Interviewer: The target is a SocA family protein from Rhodospirillales, or possibly one domain of it: MNARHVADYILSKIDVEAGDSITNLKLQKLLYYVQGWHLAVNGGGLFEDDVQAWPYGPVVPEIYHAFKMFGSGAILPTSDLKAAEGQLPETTRRLIDQVWERYGAMTGLELMRKTHKEAPWLNTPEGRSITPETMRDFFVQERQRLIASSGLGEPDDDTVRHIEEMLSAHA

The starting minibinder has 70 residues: MTEEERQAKVARARRFLPWIDRVLAELRQLEAEAVRAGAPEARLEAIRKDITTAELTRADQYEEYILPEQ

Structure prediction before any mutation:
Amino acid sequence: MNARHVADYILSKIDVEAGDSITNLKLQKLLYYVQGWHLAVNGGGLFEDDVQAWPYGPVVPEIYHAFKMFGSGAILPTSDLKAAEGQLPETTRRLIDQVWERYGAMTGLELMRKTHKEAPWLNTPEGRSITPETMRDFFVQERQRLIASSGLGEPDDDTVRHIEEMLSAHA
Amino acid sequence: MTEEERQAKVARARRFLPWIDRVLAELRQLEAEAVRAGAPEARLEAIRKDITTAELTRADQYEEYILPEQ
């Protein structure tokens, strides 16, 4: 599917009255994580749009340019985003919601710093595509790491349930 | 890692540093404005957390790619 549909759904989750906001930087990182986890769970990408290694982390260039008018500031929701929920299958929305639960509290800068330490960005030359194979290999390994640590790291029950749901969505 | 791959990562880091320095300058200005305005402590803490994150990110790139080349 088109990454714009995924981006619009992510933006529809912003609760402006609660003080939530999301920058273009954060949106790009969330798109990267959605695609990566979809690859690990389903073997194929959720969207066909390219993910590239930019100096400030993974970016979907077409979506970056679509929201460029906001600069480094918060993306302002529009009424068009309210229809975004109806344009995605329930299984797709569930995956995105799980990514939001895991990463949505992190700032764009925190997510950028995290991606700078991950193989997909590290091993891709600047400006080049981070291939689906490279992303899948990393996120499959990350999935296995999370499964292995769930009994050893003693995370809270909510964290363990969330991780297991993401990992088992289409096993 | 090949020397070509290493030099490409050095070049990327050298382009990143001016960008993150601009982000840091904007965040430090935002903090100063928030202090003058008497902003809630929660807002000040959030701004300071982003400053720390940007500083750590800059240090990671500098120490890994720039410092060894000097």
């Amino acid at each position: 599917m088109n990454a714009r549909h995924v981006a619009d759904y992510i933006l529809s989750k912003i609760d402006v009255e609660a003080g939530d906001s999301i920058t273009n930087l954060k949106l790009q990182k969330l798109l990267y994580y959605v695609q990566g986890w979809h690859l690990a769970v389903n073997g194929g990408g959720l969207f066909e749009d390219d993910v590239q290694a930019w100096p400030y982390g993974p970016v979907v260039p077409e979506i970056y340019h679509a929201f460029k008018m906001f600069g480094s500031g918060a993306i302002l929701p529009t009424s068009d985003l309210k229809a975004a929920e109806g344009q995605l299958p329930e299984t797709t929305r569930r995956l995105i919601d799980q990514v939001w639960e895991r990463y949505g509290a992190m700032t764009g800068l925190e997510l950028m710093r995290k991606t700078h330490k991950e193989a997909p960005w590290l091993n891709t030359p600047e400006g080049r595509s981070i291939t689906p194979e490279t992303m899948r290999d990393f996120f499959v390994q990350e999935r296995q790491r999370l499964i292995a640590s769930s009994g050893l790291g003693e995370p809270d029950d909510d964290t363990v349930r969330h991780i297991e749901e993401m990992l088992s969505a289409h096993a | 890692m090949t020397e070509e791959e290493r030099q490409a990562k050095v070049a990327r880091a050298r382009r990143f540093l001016p960008w993150i320095d601009r982000v840091l300058a904007e965040l430090r200005q935002l903090e100063a404005e928030a202090v003058r305005a008497g902003a809630p402590e929660a807002r000040l803490e959030a701004i300071r957390k982003d400053i720390t994150t940007a500083e750590l990110t800059r240090a990671d790139q500098y120490e890994e790619y720039i410092l060894p080349e000097q």

What does the site look like?

Designer: It centres on a target helix carrying hydrophobic Leu109 and Met112, acidic Glu110, and then Arg113, His116 and Lys117. Target Pro55, Tyr56, Trp121 and Glu126 extend the surface. The binder's first helix presents Arg12, Arg15, Phe16, Trp19 and Val23, and its second offers a mostly polar face from Lys49 to Asp60. Every structure and effect on binding here comes from computation, not experiment.

Interviewer: Call the best design so far the parent. What happens with arginine 12 to valine and leucine 56 to tryptophan?

Designer: Binder Arg12 hydrogen-bonds to the target backbone at Trp121 and Thr124 and lies against Trp121 and Glu126, while Leu56 rests on target Arg113. This design is a far poorer predicted binder, with no reliable placement on the target. Valine cannot supply those hydrogen bonds, though the bulky tryptophan may also contribute.

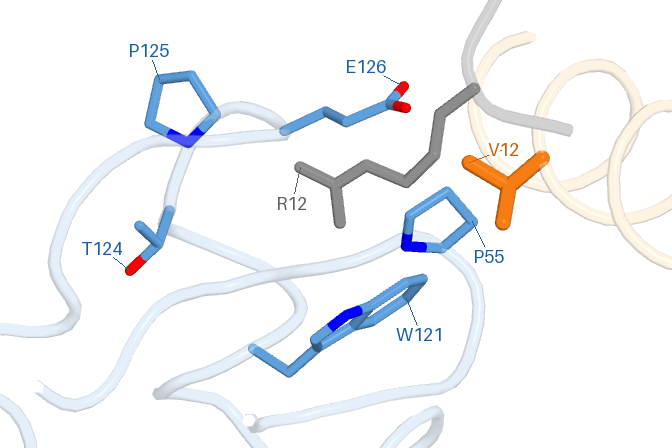
Arginine 12 to valine near target Trp121, Thr124 and Glu126, with the old side chain gray, the new one orange and target residues blue. These views use one predicted model apiece and draw its polar contacts as dashes; only those that persist from model to model count as bonds in the text.

Interviewer: And arginine 12 to phenylalanine with aspartate 60 to glutamine?

Designer: Alongside Arg12's backbone bonds, this involves Asp60, which forms salt bridges with target Arg113 and Lys117. Predicted binding is greatly reduced, and the complex is uncertain. Both replacements remove a charge that complements the nearby target surface, so either could be responsible.

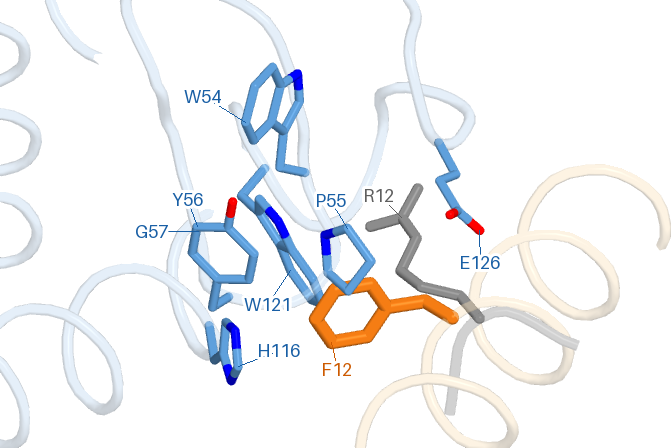
Arginine 12 to phenylalanine, laid onto the parent's pose near target Pro55, Trp121 and Glu126.

Interviewer: What about phenylalanine 16 to histidine and aspartate 60 to glutamate?

Designer: Binder Phe16 sits among target Pro55, Tyr56, Met112 and His116, and Asp60 has its salt bridges. The pair is predicted to be very harmful and gives no dependable structure. A more polar ring may suit that largely hydrophobic patch poorly, while glutamate keeps the charge but changes its reach.

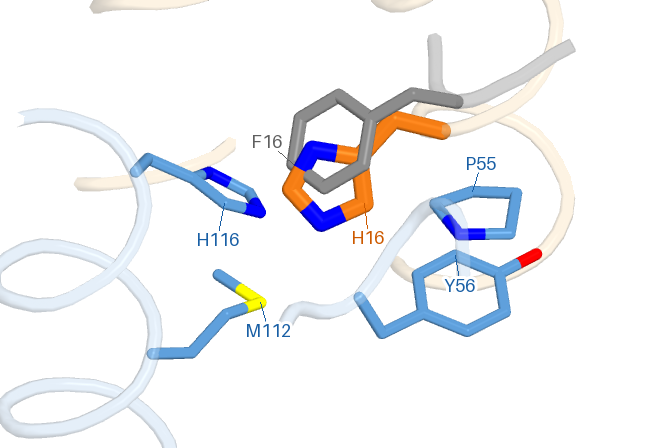
Phenylalanine 16 to histidine among target Pro55, Tyr56, Met112 and His116.

Interviewer: How do glutamate 26 to threonine and threonine 57 to lysine fare?

Designer: Glu26, on the binder's first helix, grazes target Ser72. Thr57, on the second, lies against target Met112 and Arg113. The design ranks far worse and cannot be placed with confidence. A plausible cause is lysine's positive charge beside Arg113, although the replacements are not separated.

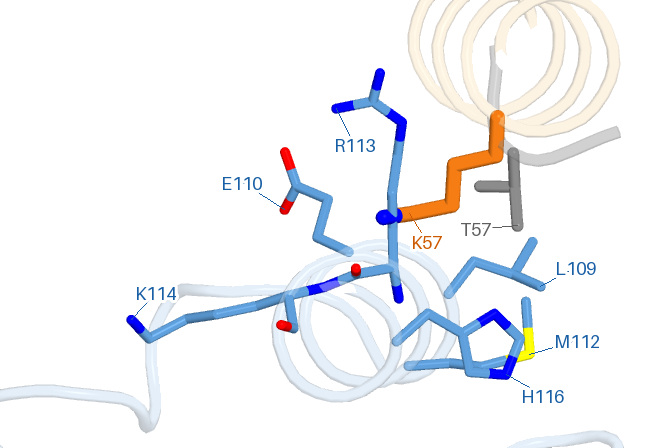
Threonine 57 to lysine, laid onto the parent's pose near target Met112, Arg113 and His116.

Interviewer: And aspartate 50 to asparagine with threonine 57 to phenylalanine?

Designer: Binder Asp50 hydrogen-bonds to target Thr107 and touches Leu109, and Thr57 meets target Met112 and Arg113. Predicted binding is sharply reduced. There is no trustworthy pose to inspect, but asparagine may weaken the hydrogen bond, or the ring may crowd the target helix.

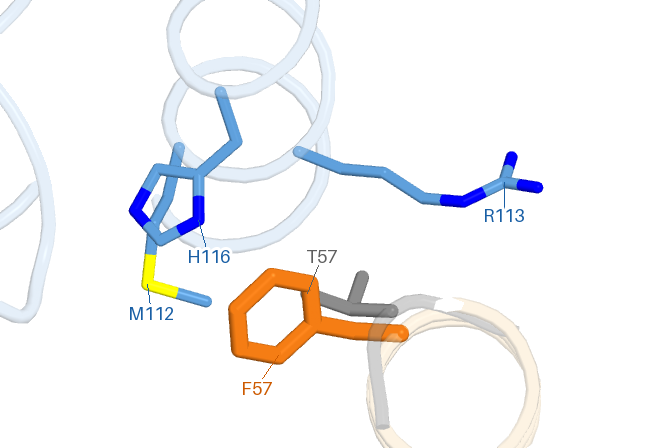
Threonine 57 to phenylalanine beside target Met112, Arg113 and His116.

Interviewer: What about threonine 57 to glutamate?

Designer: This replaces the same threonine against target Met112 and Arg113. The design ranks far better and becomes the parent. Glu57 keeps those contacts, adding a salt bridge to Arg113 and a hydrogen bond to target His116. Binder Leu56 trades its packing against Arg113 for a backbone hydrogen bond. Glutamate probably fits because its carbon stem covers Met112 while its acidic tip reaches the polar partners.

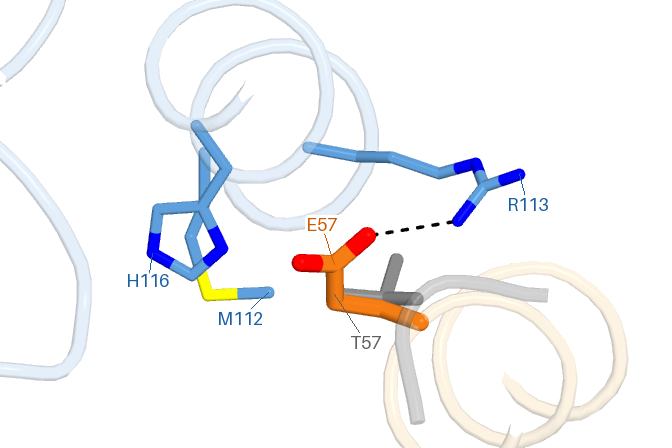
Threonine 57 to glutamate beside target Met112, Arg113 and His116.

Interviewer: What follows from arginine 12 to glutamine and glutamate 57 to lysine?

Designer: Arg12 retains its backbone bonds in this parent and also touches target Pro55, while Glu57 engages target Arg113 and His116. The result is a much poorer predicted binder without a settled pose. Reversing the charge at 57 likely turns attraction into repulsion, and glutamine may fall short of arginine's partners.

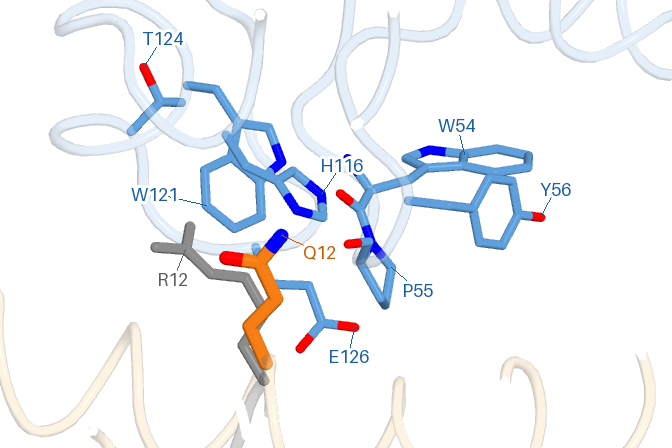
Arginine 12 to glutamine, laid onto the parent's pose near target Pro55, Trp121, Thr124 and Glu126.

Interviewer: And proline 18 to alanine with leucine 56 to alanine?

Designer: Binder Pro18 has no lasting target contact, and Leu56 bonds to target Arg113 through its backbone. Predicted binding is improved, so both carry forward. Ala18 also lacks a steady partner, and Ala56 only brushes Arg113. Binder Arg12 loses its bond to target Trp121, and Arg15 its packing against target Glu126, so the contacts don't explain the gain. Removing proline may steady the first helix, but that replacement isn't isolated.

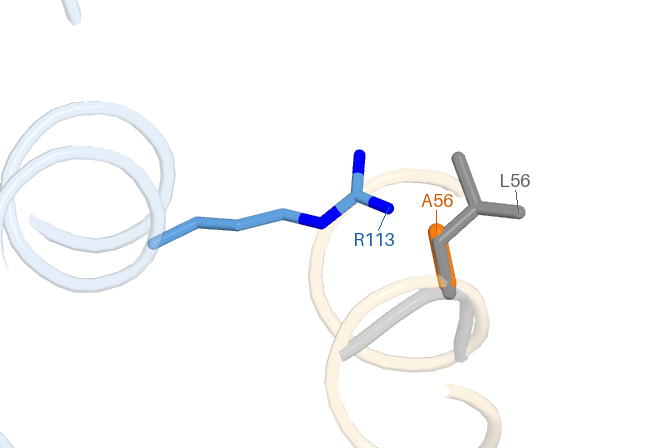
Leucine 56 to alanine beside target Arg113.

Interviewer: What does alanine 56 to glutamine do?

Designer: Ala56 makes only glancing contact with target Arg113. The replacement is predicted to be harmless, ranking about level, and the parent keeps alanine. Glutamine scarcely reaches Arg113 either, which suggests that neither side chain contributes much.

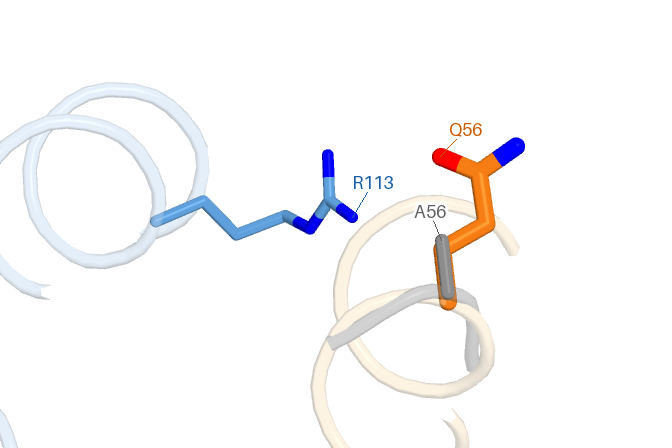
Alanine 56 to glutamine beside target Arg113.

Interviewer: How about glutamate 26 to arginine and lysine 49 to arginine?

Designer: In this parent Glu26 hydrogen-bonds to target Ser72, and Lys49 forms a salt bridge with target Glu110. The pair is predicted to be helpful and gives the new parent. Both interactions persist, and Arg49 also lies against target Thr107 and hydrogen-bonds to the backbone of target Ala105. Arginine's broad tip can serve several partners at once, which may explain the gain, though Arg26 could share the credit.

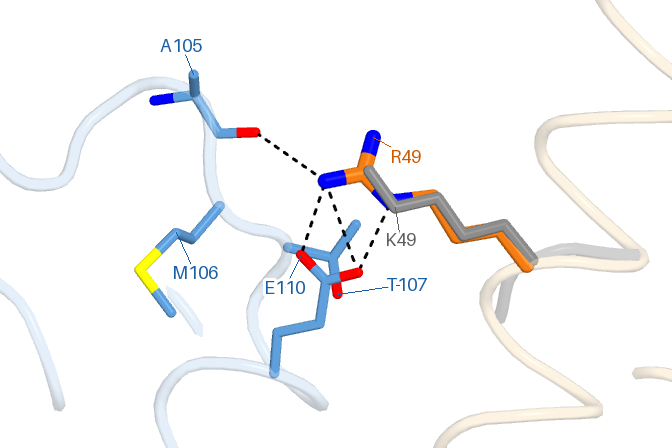
Lysine 49 to arginine near target Ala105, Thr107 and Glu110.

Interviewer: And threonine 53 to arginine with glutamate 57 to tyrosine?

Designer: Binder Thr53 nestles against target Leu109 and Glu110, and Glu57 holds target Arg113 and His116. This design ranks far worse, and its placement is unresolved. Tyrosine gives up the salt bridge, and both larger side chains may be hard to accommodate against the target helix.

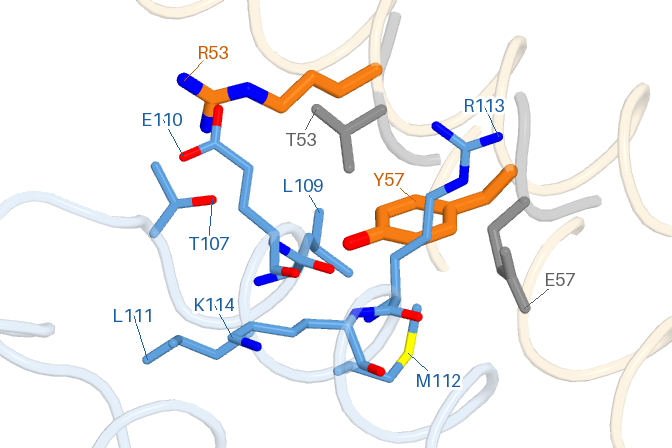
Glutamate 57 to tyrosine and threonine 53 to arginine, laid onto the parent's pose near target Leu109, Glu110, Met112 and Arg113.

Interviewer: What happens with leucine 27 to tyrosine and alanine 54 to leucine?

Designer: These binder residues, one on each helix, both skim target Leu109. Predicted binding is greatly reduced. Leu54 now presses against Leu109, while Tyr27 stays marginal. However, binder Val23, Glu57 and Arg12 lose their packing with target Leu109, Met112 and Pro55, respectively. The extra bulk seems to gain local contact at the expense of the wider fit.

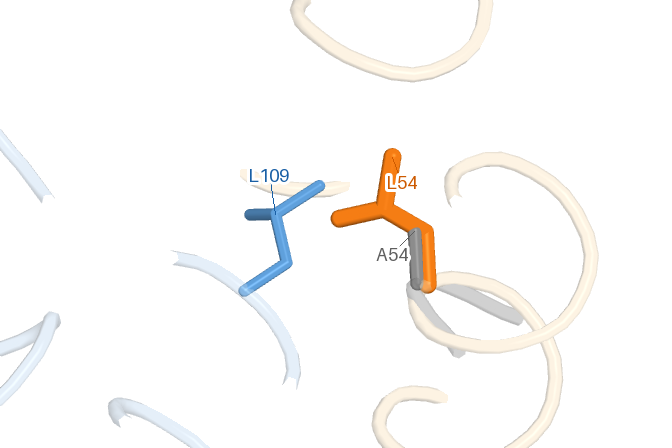
Alanine 54 to leucine beside target Leu109.

Interviewer: And arginine 26 to glutamine with threonine 53 to lysine?

Designer: Binder Arg26 bonds to target Ser72, and Thr53 meets target Leu109 and Glu110. Together the replacements are predicted to be very harmful, with no convincing complex. Both designs with a long, positive residue at 53 fare badly despite nearby Glu110, hinting at limited room, but each carries another replacement.

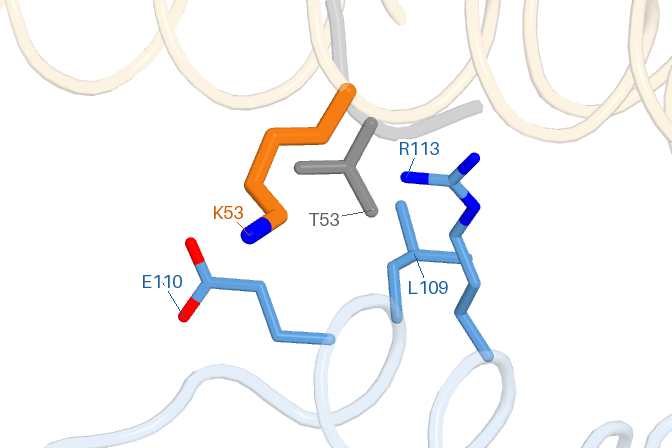
Threonine 53 to lysine, laid onto the parent's pose near target Leu109, Glu110 and Arg113.

Interviewer: What about glutamate 57 to isoleucine and glutamine 61 to aspartate?

Designer: Binder Glu57 contacts target Met112, Arg113 and His116, while Gln61, a turn along, lightly touches target His116 and Trp121. This is a far poorer predicted binder. The pose shifts, Ile57 touches only Arg113, and Asp61 finds no steady partner. Binder Arg12 loses target Pro55 and its bond to Thr124, and Val23 loses target Leu109. Removing glutamate's polar interactions is a likely cause, though Asp61 may add to it.

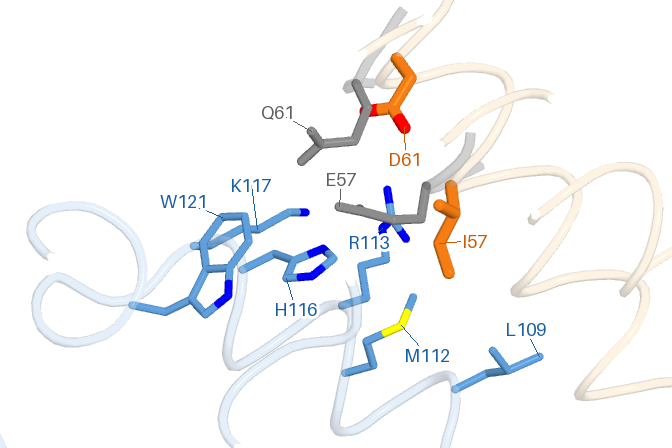
Glutamate 57 to isoleucine and glutamine 61 to aspartate near target Met112, Arg113, His116 and Trp121.

Interviewer: How do arginine 12 to phenylalanine and alanine 54 to aspartate fare?

Designer: Binder Arg12 lies against target Pro55, Trp121 and Glu126 and bonds to the backbone of Thr124, while Ala54 just reaches target Leu109. Predicted binding is sharply reduced, and the complex is poorly defined. The ring cannot supply arginine's charge or hydrogen bond, and aspartate brings a charge beside hydrophobic Leu109, so either may be the cause.

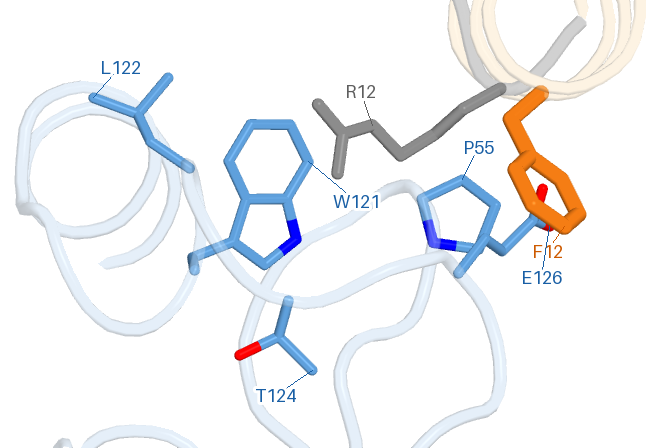
Arginine 12 to phenylalanine, laid onto the parent's pose near target Pro55, Trp121, Thr124 and Glu126.

Interviewer: And arginine 49 to lysine with glutamine 61 to aspartate?

Designer: Binder Arg49 reaches target Ala105, Thr107 and Glu110, and Gln61 grazes target His116 and Trp121. The design ranks far worse, so the parent stays. Lys49 keeps the Glu110 salt bridge but loses the other partners, and Asp61 has no lasting contact. Binder Ala56 gains a backbone bond to target Arg113, while Arg12 loses target Pro55. This fits a role for arginine at 49, but both designs containing Asp61 fare badly, so the cause remains open.

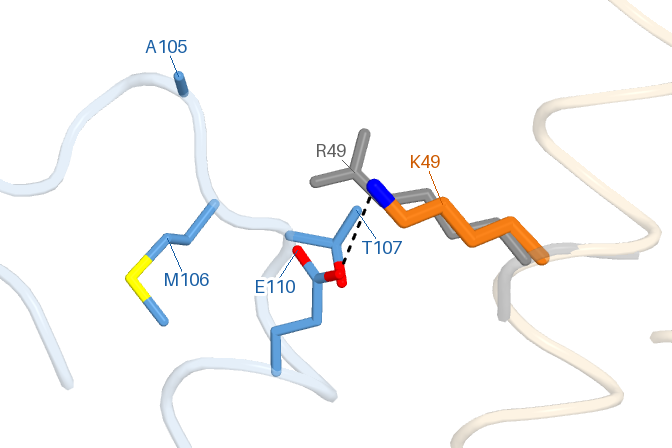
Arginine 49 to lysine near target Ala105, Thr107 and Glu110.

Interviewer: Which design ranks best overall?

Designer: It is the current parent: MTEEERQAKVARARRFLAWIDRVLARLRQLEAEAVRAGAPEARLEAIRRDITTAEAERADQYEEYILPEQ

It carries proline 18 to alanine, glutamate 26 to arginine, lysine 49 to arginine, leucine 56 to alanine and threonine 57 to glutamate. It is a far better predicted binder than the start, with a confidently modelled interface.

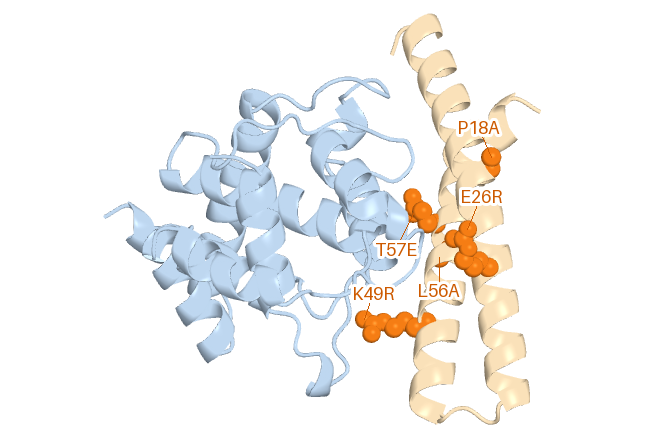
The whole final complex, with the target pale blue, the binder pale orange and the side chains that differ from the start as orange spheres.

Interviewer: What does this target want from a binder?

Designer: The predictions most clearly favor glutamate at binder position 57, lying against target Met112 and pairing with Arg113 and His116. It is the only helpful replacement assessed alone. Along the same binder helix, they favor arginine at 49 for target Ala105 and Glu110, aspartate at 50 for target Thr107, compact threonine at 53, and aspartate at 60 for target Arg113.

On the first helix, the favored design has arginines at 12 and 15 near target Glu126, with Arg12 also bonding to the target backbone. Binder Phe16, Trp19 and Val23 cover the hydrophobic surface formed by target Pro55, Tyr56, Leu109 and Met112, and binder Arg26 reaches target Ser72. Positions 15, 19 and 23 are never varied, so their roles rest on modelled contacts alone.

The predictions disfavor losing arginine at 12, histidine at 16, long positive side chains at 53, added bulk or an acid at 54, basic or hydrophobic residues at 57, and aspartate at 61. Each of those cautions comes from paired replacements, so none is as firm as the predicted preference for glutamate at 57.